A histidine that carries a phosphoryl group during bacterial sugar uptake is the landmark of this site on the mannitol-specific phosphotransferase enzyme IIA component.

Target sequence: MSNVLEPAQIRVGGIASSVEEAIAEAAGILVAAGAVTPEYQGYMLEREKSVSTYMGNLLAIPHGTNEGKDTILDSALSFVRYDAPIDWAGNEVRFVVGIAGKDGGHLEILSKIAIIFSDDDEVQKLLDAPDAEALYALLAEVNEA

Starting minibinder, 77 residues: QREEEESEKEEEEEEEEELREEEERLERMFSRMLFSMMVSGGFTPSERREAERLFKKALKRARDKLERRRRRRRRRQ

Here is the predicted structure of the unmutated complex.
């Protein structure tokens, strides 16, 4: 498990219609990748109740509480685009990026996501991508530190 | 005669404003993400300093990238 994001972790046309469903969808992808145990989902839900993980520009970055760190086996992302926006604490979200960070590894992941999602032109490219392969190519431009 | 110089000055001011706005958007996004990590809890003072250092490094890298794009546009004009 050496790559933070693999094509199997990218979903175009996510099926959730609520915050809780979208977090479950993200957690399921992370479980399938072998990055977290199934219990991570509950910690992600608990974390969202404190202060929403909505970041602006159609993006949410659900992740677990520190108390759930033992359920993280490896660093990984899930990346889901939704055709219909999800009402995320009163905000429109089209991209849900689930994050599992181990031993501080999520800090660099967060900074790279911030670079992409602070650029309106890059977000528009993500919206216009025709499939998961196109999304992966745009995300692969995320530089490794 | 002086109209070209004033037009170039106005274009430079617009480009500087655009760069500043881009930097502000990046800083706001970084600040929101850093705050989100702090709500997750569990940061020692050492881990917090590491997070801040990584964000400063990423911001510098992004700023350098924006400056390279700006130089390319000027060469084409």
């Amino acid at each position: 498990m050496s790559n933070v994001l693999e094509p199997a972790q990218i979903r175009v046309g996510g099926i959730a219609s609520s915050v809780e469903e979208a977090i479950a969808e993200a957690a399921g992808i992370l479980v399938a990748a072998g990055a977290v145990t199934p219990e991570y989902q509950g910690y992600m839900l608990e974390r969202e109740k404190s202060v929403s993980t909505y970041m602006g520009n159609l993006l949410a970055i659900p992740h677990g509480t520190n108390e759930g760190k033992d359920t993280i086996l490896d660093s990984a992302l899930s990346f889901v685009r939704y055709d219909a926006p999800i009402d995320w604490a009163g905000n429109e979200v089209r991209f849900v990026v689930g994050i599992a960070g181990k031993d501080g590894g999520h800090l660099e992941i967060l900074s790279k996501i911030a670079i992409i999602f602070s650029d309106d032109d890059e977000v528009q490219k993500l919206l216009d991508a025709p499939d998961a392969e196109a999304l992966y190519a745009l995300l692969a431009e995320v530089n490794e530190a | 005669q002086r109209e070209e110089e004033e037009s170039e000055k106005e274009e430079e001011e617009e480009e500087e404003e655009e760069l500043r706005e881009e930097e502000e958007r990046l800083e706001r996004m970084f600040s929101r993400m850093l705050f989100s990590m702090m709500v997750s809890g569990g940061f020692t003072p050492s881990e917090r300093r590491e997070a801040e250092r990584l964000f400063k490094k990423a911001l510098k890298r992004a700023r350098d990238k924006l400056e390279r794009r700006r130089r390319r546009r000027r060469r084409r004009q």

That histidine, target H63, lay in a loop and shared a hydrogen bond with binder S40. The binder's first helix ran from there across a largely hydrophobic target surface including M55, L110 and A114, while its second helix reached target L107 and D119. All structures and effects were computed rather than measured, with each outcome drawn from a comparison of predicted interfaces. Every mutant was built from, and judged against, the best design up to that point, called the parent sequence.

## Mutant 1: S36F, S40W

Predicted affinity decreased with S36F and S40W, both in the first helix. The two serines had hydrogen bonded to target R47, and binder S40 also to target H63. The mutant could not be placed reliably, so its contacts were unknown. Aromatic rings probably crowded a polar spot suited to small hydroxyl groups.

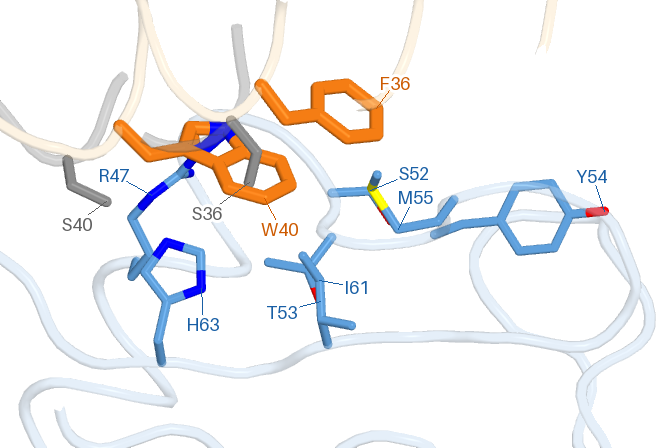
S36F and S40W near target R47 and H63, with old side chains in gray, new ones in orange and target residues in blue. Throughout, dashed lines are the polar contacts of just the one model drawn; the text follows the consensus of the predictions, so the two can differ.

## Mutant 2: M29L, F55L

M29L and F55L left predicted affinity essentially unchanged. In the first helix, leucine kept the methionine's contacts with target A114 and F117 and exchanged target M55 for S118. Binder position 55, in the second helix, had no consistent partner before or after. Salt bridges appeared from binder R61 and K65 to target E141 and D119, respectively, without net benefit, and the parent sequence was retained.

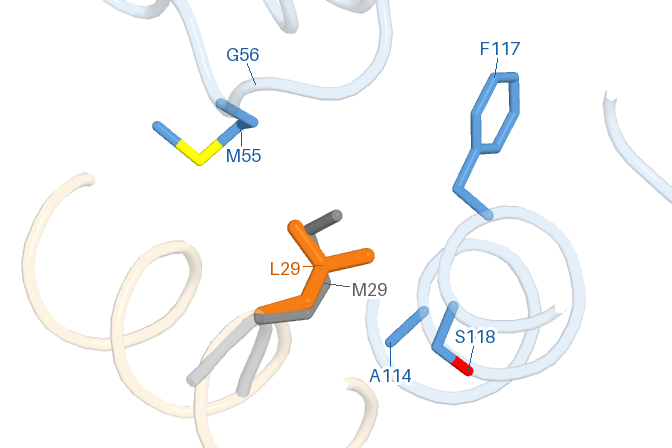
M29L beside target M55, A114, F117 and S118.

## Mutant 3: M33Y, S36Y

With M33Y and S36Y, predicted affinity was much lower. Binder M33 had nestled among target M55, I61, L110, I113 and A114, while binder S36 bonded to target R47. No trustworthy arrangement of the mutant complex emerged. A rigid ring may have fitted poorly where flexible methionine could adapt, though either tyrosine could have been responsible.

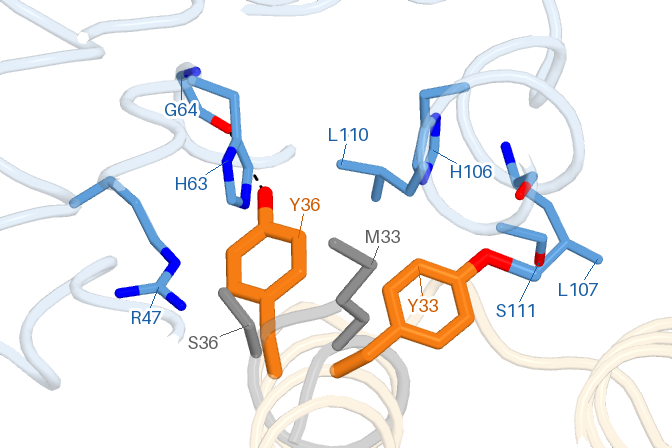
M33Y and S36Y with target R47, H63, H106 and L110.

## Mutant 4: G41Y, R61T, A62V

G41Y, R61T and A62V increased predicted affinity greatly, and all three were carried forward. At the end of the first helix, glycine had only grazed target N66. Tyrosine packed against target N66 and H106 and hydrogen bonded to H106 and the backbone of target G64. In the second helix, T61 met target I115, whereas arginine had merely brushed the target's C-terminus, and position 62 stayed uninvolved. Filling space beside the target loop seemed the likeliest benefit, but G41Y was not tested alone.

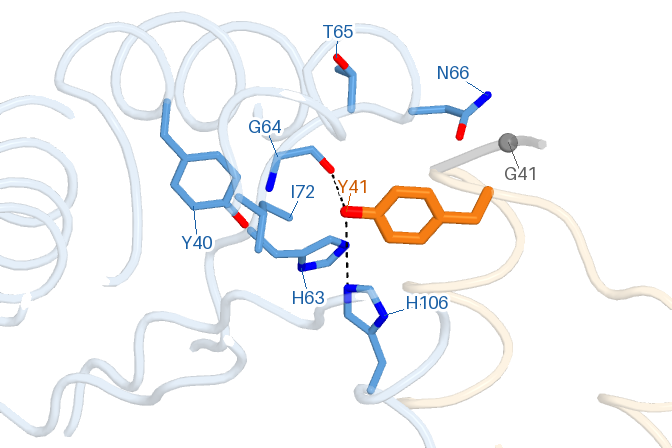
G41Y among target G64, N66 and H106.

## Mutant 5: L34Q, A51P, K65Y

Combining L34Q, A51P and K65Y decreased predicted affinity sharply. Binder positions 34 and 51 lost their faint contacts with target L107, although Y65 rested more fully on target I115 than lysine had. Binder Y41 also lost its bond to target G64. Proline lacks a backbone hydrogen bond donor and may have distorted the second helix, while glutamine may have loosened the binder's own packing.

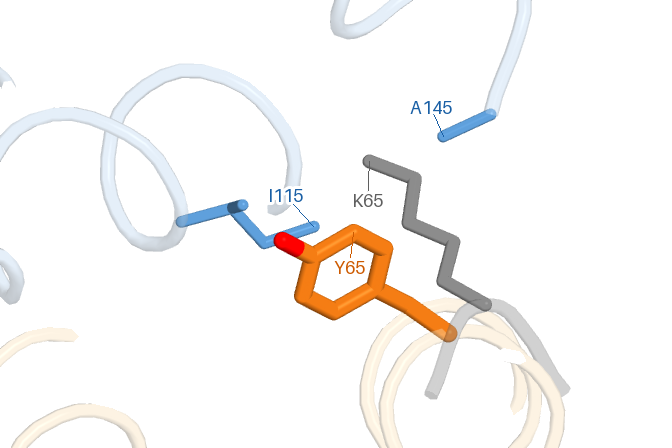
K65Y near target I115 and A145, with the old binder superimposed on the new pose.

## Mutant 6: F30L, A51D

Predicted affinity was lower after F30L and A51D. From the first helix, phenylalanine had covered target L110, S111 and A114, but the smaller leucine missed L110. Aspartate pressed against target L107, which alanine had hardly reached, and binder Y41 lost its hydrogen bond to target H106. Reduced hydrophobic coverage and a charge beside leucine plausibly outweighed a new salt bridge between binder K57 and target E108.

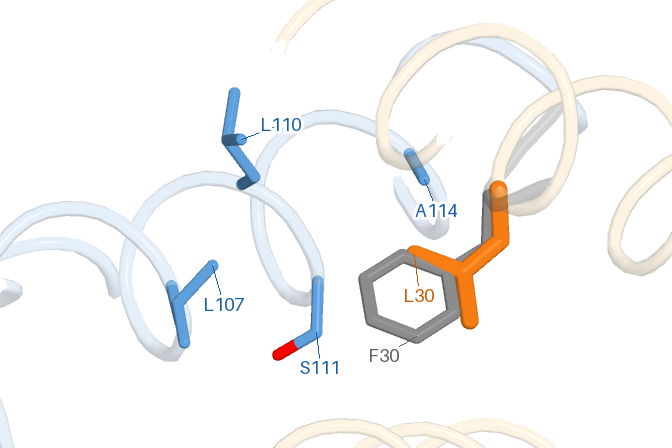
F30L facing target L110, S111 and A114.

## Mutant 7: L34F, Y41L

L34F with Y41L gave a far lower predicted affinity. Binder position 34 remained on the fringe of target L107. Leucine at 41 still touched target N66 and H106, but both of the tyrosine's hydrogen bonds were gone. This suggested that hydrophobic contact alone was insufficient there, although the larger F34 could also have disturbed the binder.

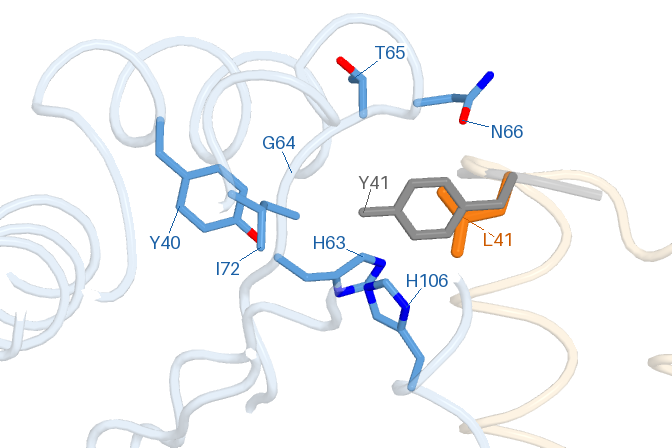
Y41L next to target G64, N66 and H106.

## Mutant 8: E22R, R25F, L54Q

E22R, R25F and L54Q caused a large decrease in predicted affinity. Binder positions 22 and 25 had only skimmed target S118. Now R22 formed a salt bridge with target D119, and F25 spread over target G56, N57, F117 and S118. Binder Q54 kept the leucine's partners and added a hydrogen bond to target S111. However, binder M29, F30 and M33 each lost a hydrophobic contact, so the peripheral gains may have come at the expense of central packing.

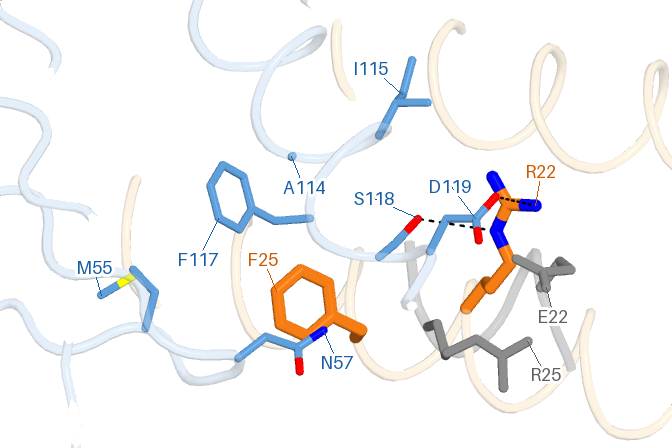
E22R and R25F alongside target N57, F117, S118 and D119.

## Mutant 9: E22N, M29L

Predicted affinity increased with E22N and M29L, and both joined the parent sequence. Position 22 gave up its marginal contact with target S118, and L29 again traded target M55 for S118. Binder K57 and K65 gained bonds to target A145 and E141, respectively, while binder Y41 lost its hydrogen bond to target H106. Since M29L had been neutral alongside F55L, removing a negative charge near the acidic stretch around target D119 may have helped. Alternatively, F55L had masked a benefit.

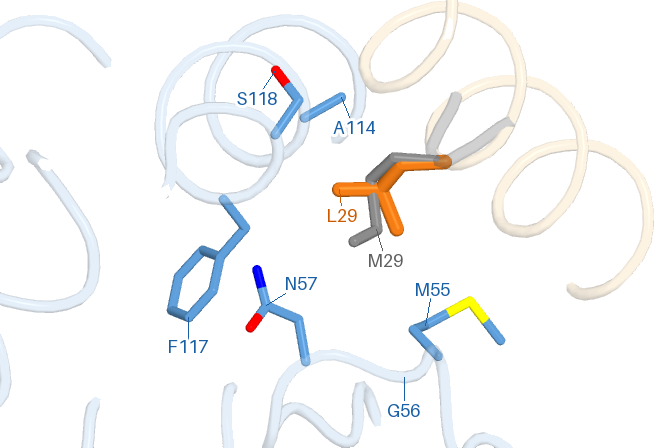
M29L with target M55, A114, F117 and S118.

## Mutant 10: R25T, L54I, R69K

The mutant carrying R25T, L54I and R69K had lower predicted affinity. Threonine still touched target S118 but lacked the longer arginine's hydrogen bond to its backbone. Binder I54 kept target L107 and E108, and binder K69 bridged to target D119 and D121 instead of D119 and E122. Binder E47 and E50 both left target L107. These losses, or the placement of two beta-branched residues in helices, could have explained the decrease.

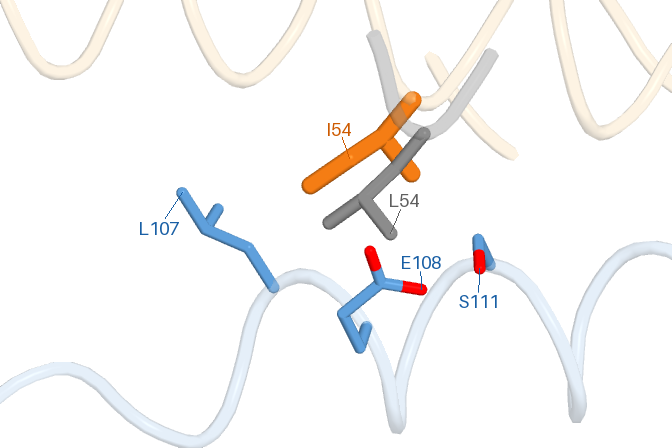
L54I opposite target L107, E108 and S111.

## Mutant 11: K57E, K65R, R69K

K57E, K65R and R69K, all in the second helix, made little difference to predicted affinity and were not kept. Position 57 lost its hydrogen bond to the backbone of target A145. Binder R65 preserved the salt bridge to target E141, and binder K69 the one to target D119. This acidic edge apparently accepted either basic side chain.

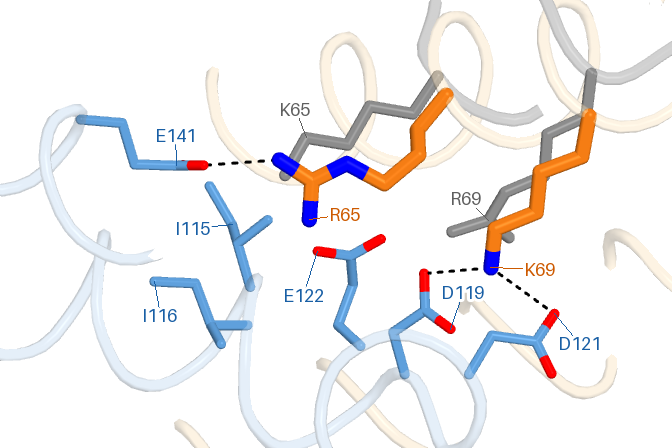
K65R and R69K near target D119, D121, E122 and E141.

## Mutant 12: L34K, Y41Q, K57V

After L34K, Y41Q and K57V, predicted affinity decreased steeply. Glutamine retained a hydrogen bond to target G64 but not the ring's packing against target N66 and H106. Binder K34 and V57 made no lasting contacts, and binder M37 parted from target H106. Read with Y41L, this hinted that position 41 needed both a ring and a polar group, with the caveat that both mutants also replaced binder L34.

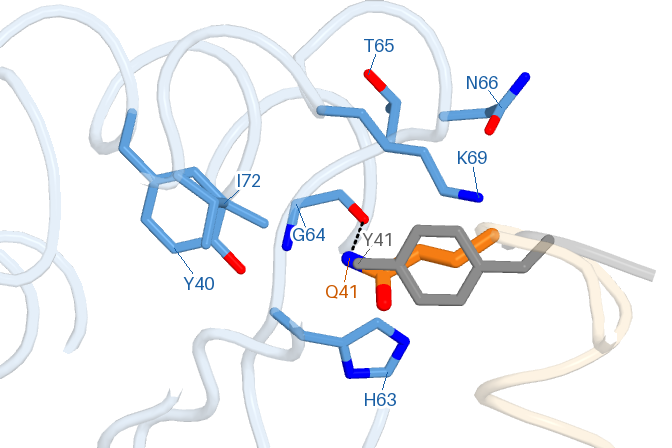
Y41Q beside target G64, N66 and K69.

## Mutant 13: F30L, E50D

Pairing F30L with E50D made predicted affinity much lower. Of the phenylalanine's three partners, leucine kept only target A114. The shorter aspartate in the second helix scarcely reached target L107, against which glutamate had rested. Both mutants containing F30L had now fared poorly, consistent with a need for the ring's broad surface.

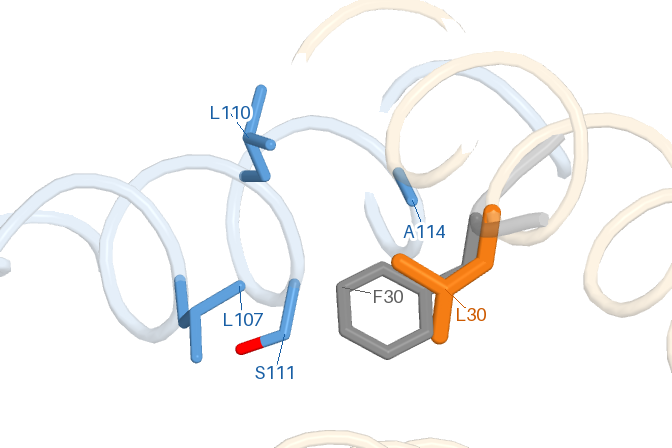
F30L with target L107, L110, S111 and A114.

## Mutant 14: L29I, F30Y, S40L

L29I, F30Y and S40L decreased predicted affinity substantially. Binder I29 lost target S118, and Y30 lost target L110. Leucine at 40 lay against target H63, G64 and T65, but the serine's hydrogen bonds to target R47, H63 and N66 disappeared. As with tryptophan, bulk seemed a poor substitute for that polar network, though the other mutations may have contributed.

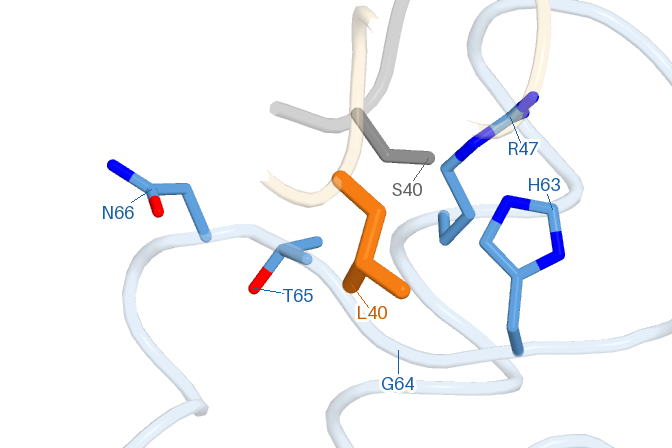
S40L among target R47, H63, G64, T65 and N66.

## Mutant 15: F30K, V39L, F43W

Predicted affinity was far lower with F30K, V39L and F43W. Lysine held none of the phenylalanine's contacts. Binder position 39 shifted from target R47 to V51, while W43, in the connecting loop, stayed on target L107. Binder L29, M33 and M37 each lost a partner. Introducing a charge into the hydrophobic face was the most plausible cause.

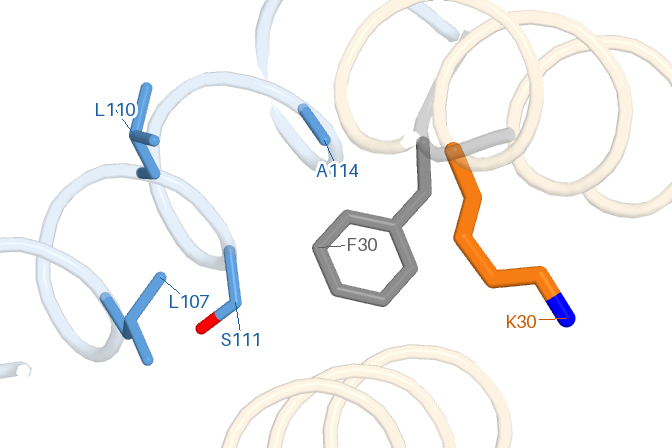
F30K near target L110, S111 and A114.

## Mutant 16: L29Q, M33F

L29Q and M33F brought a large decrease in predicted affinity. The original side chains had covered much of the target's hydrophobic surface, including I61, L110, A114 and F117. The mutant's placement was too uncertain to assign contacts. A second aromatic at position 33 had fared badly, suggesting limited room, although polar glutamine may also have suited its surroundings poorly.

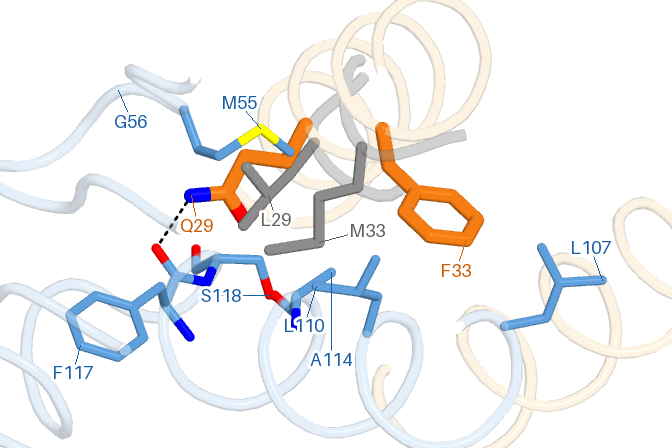
L29Q and M33F with target M55, L110, A114 and F117.

## What the predictions favored

The best design was mutant 9, which carried E22N, M29L, G41Y, R61T and A62V and had a much higher predicted affinity than the starting minibinder.

Final sequence: QREEEESEKEEEEEEEEELRENEERLERLFSRMLFSMMVSYGFTPSERREAERLFKKALKTVRDKLERRRRRRRRRQ

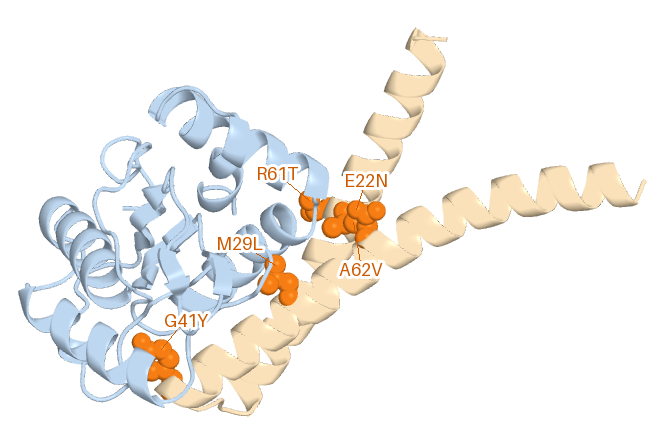
The whole final complex, with the target in pale blue, the binder in pale orange and side chains that differ from the start as orange spheres.

Because mutations always came in groups, preferences at single positions remained inferences. The predictions favored a hydrophobic stripe of L26, L29, F30, M33 and M37 on the binder's first helix, laid along the target helix from H106 to S118, with phenylalanine at 30 and flexible methionine at 33. Near target R47 and H63, they favored small hydrogen bonding serines at binder positions 36 and 40, followed by a tyrosine at 41 that could both pack and bond.

Support came from binder F43 and L54 against target L107, and from binder A58 and T61 against target I115. Either lysine or arginine appeared to serve at binder positions 65 and 69, facing the target's acidic edge. The predictions disfavored binders with bulk at 36 or 40, aromatics at 33, replacements for F30, L34 or Y41, proline within the second helix, or extra edge contacts accompanied by looser central packing.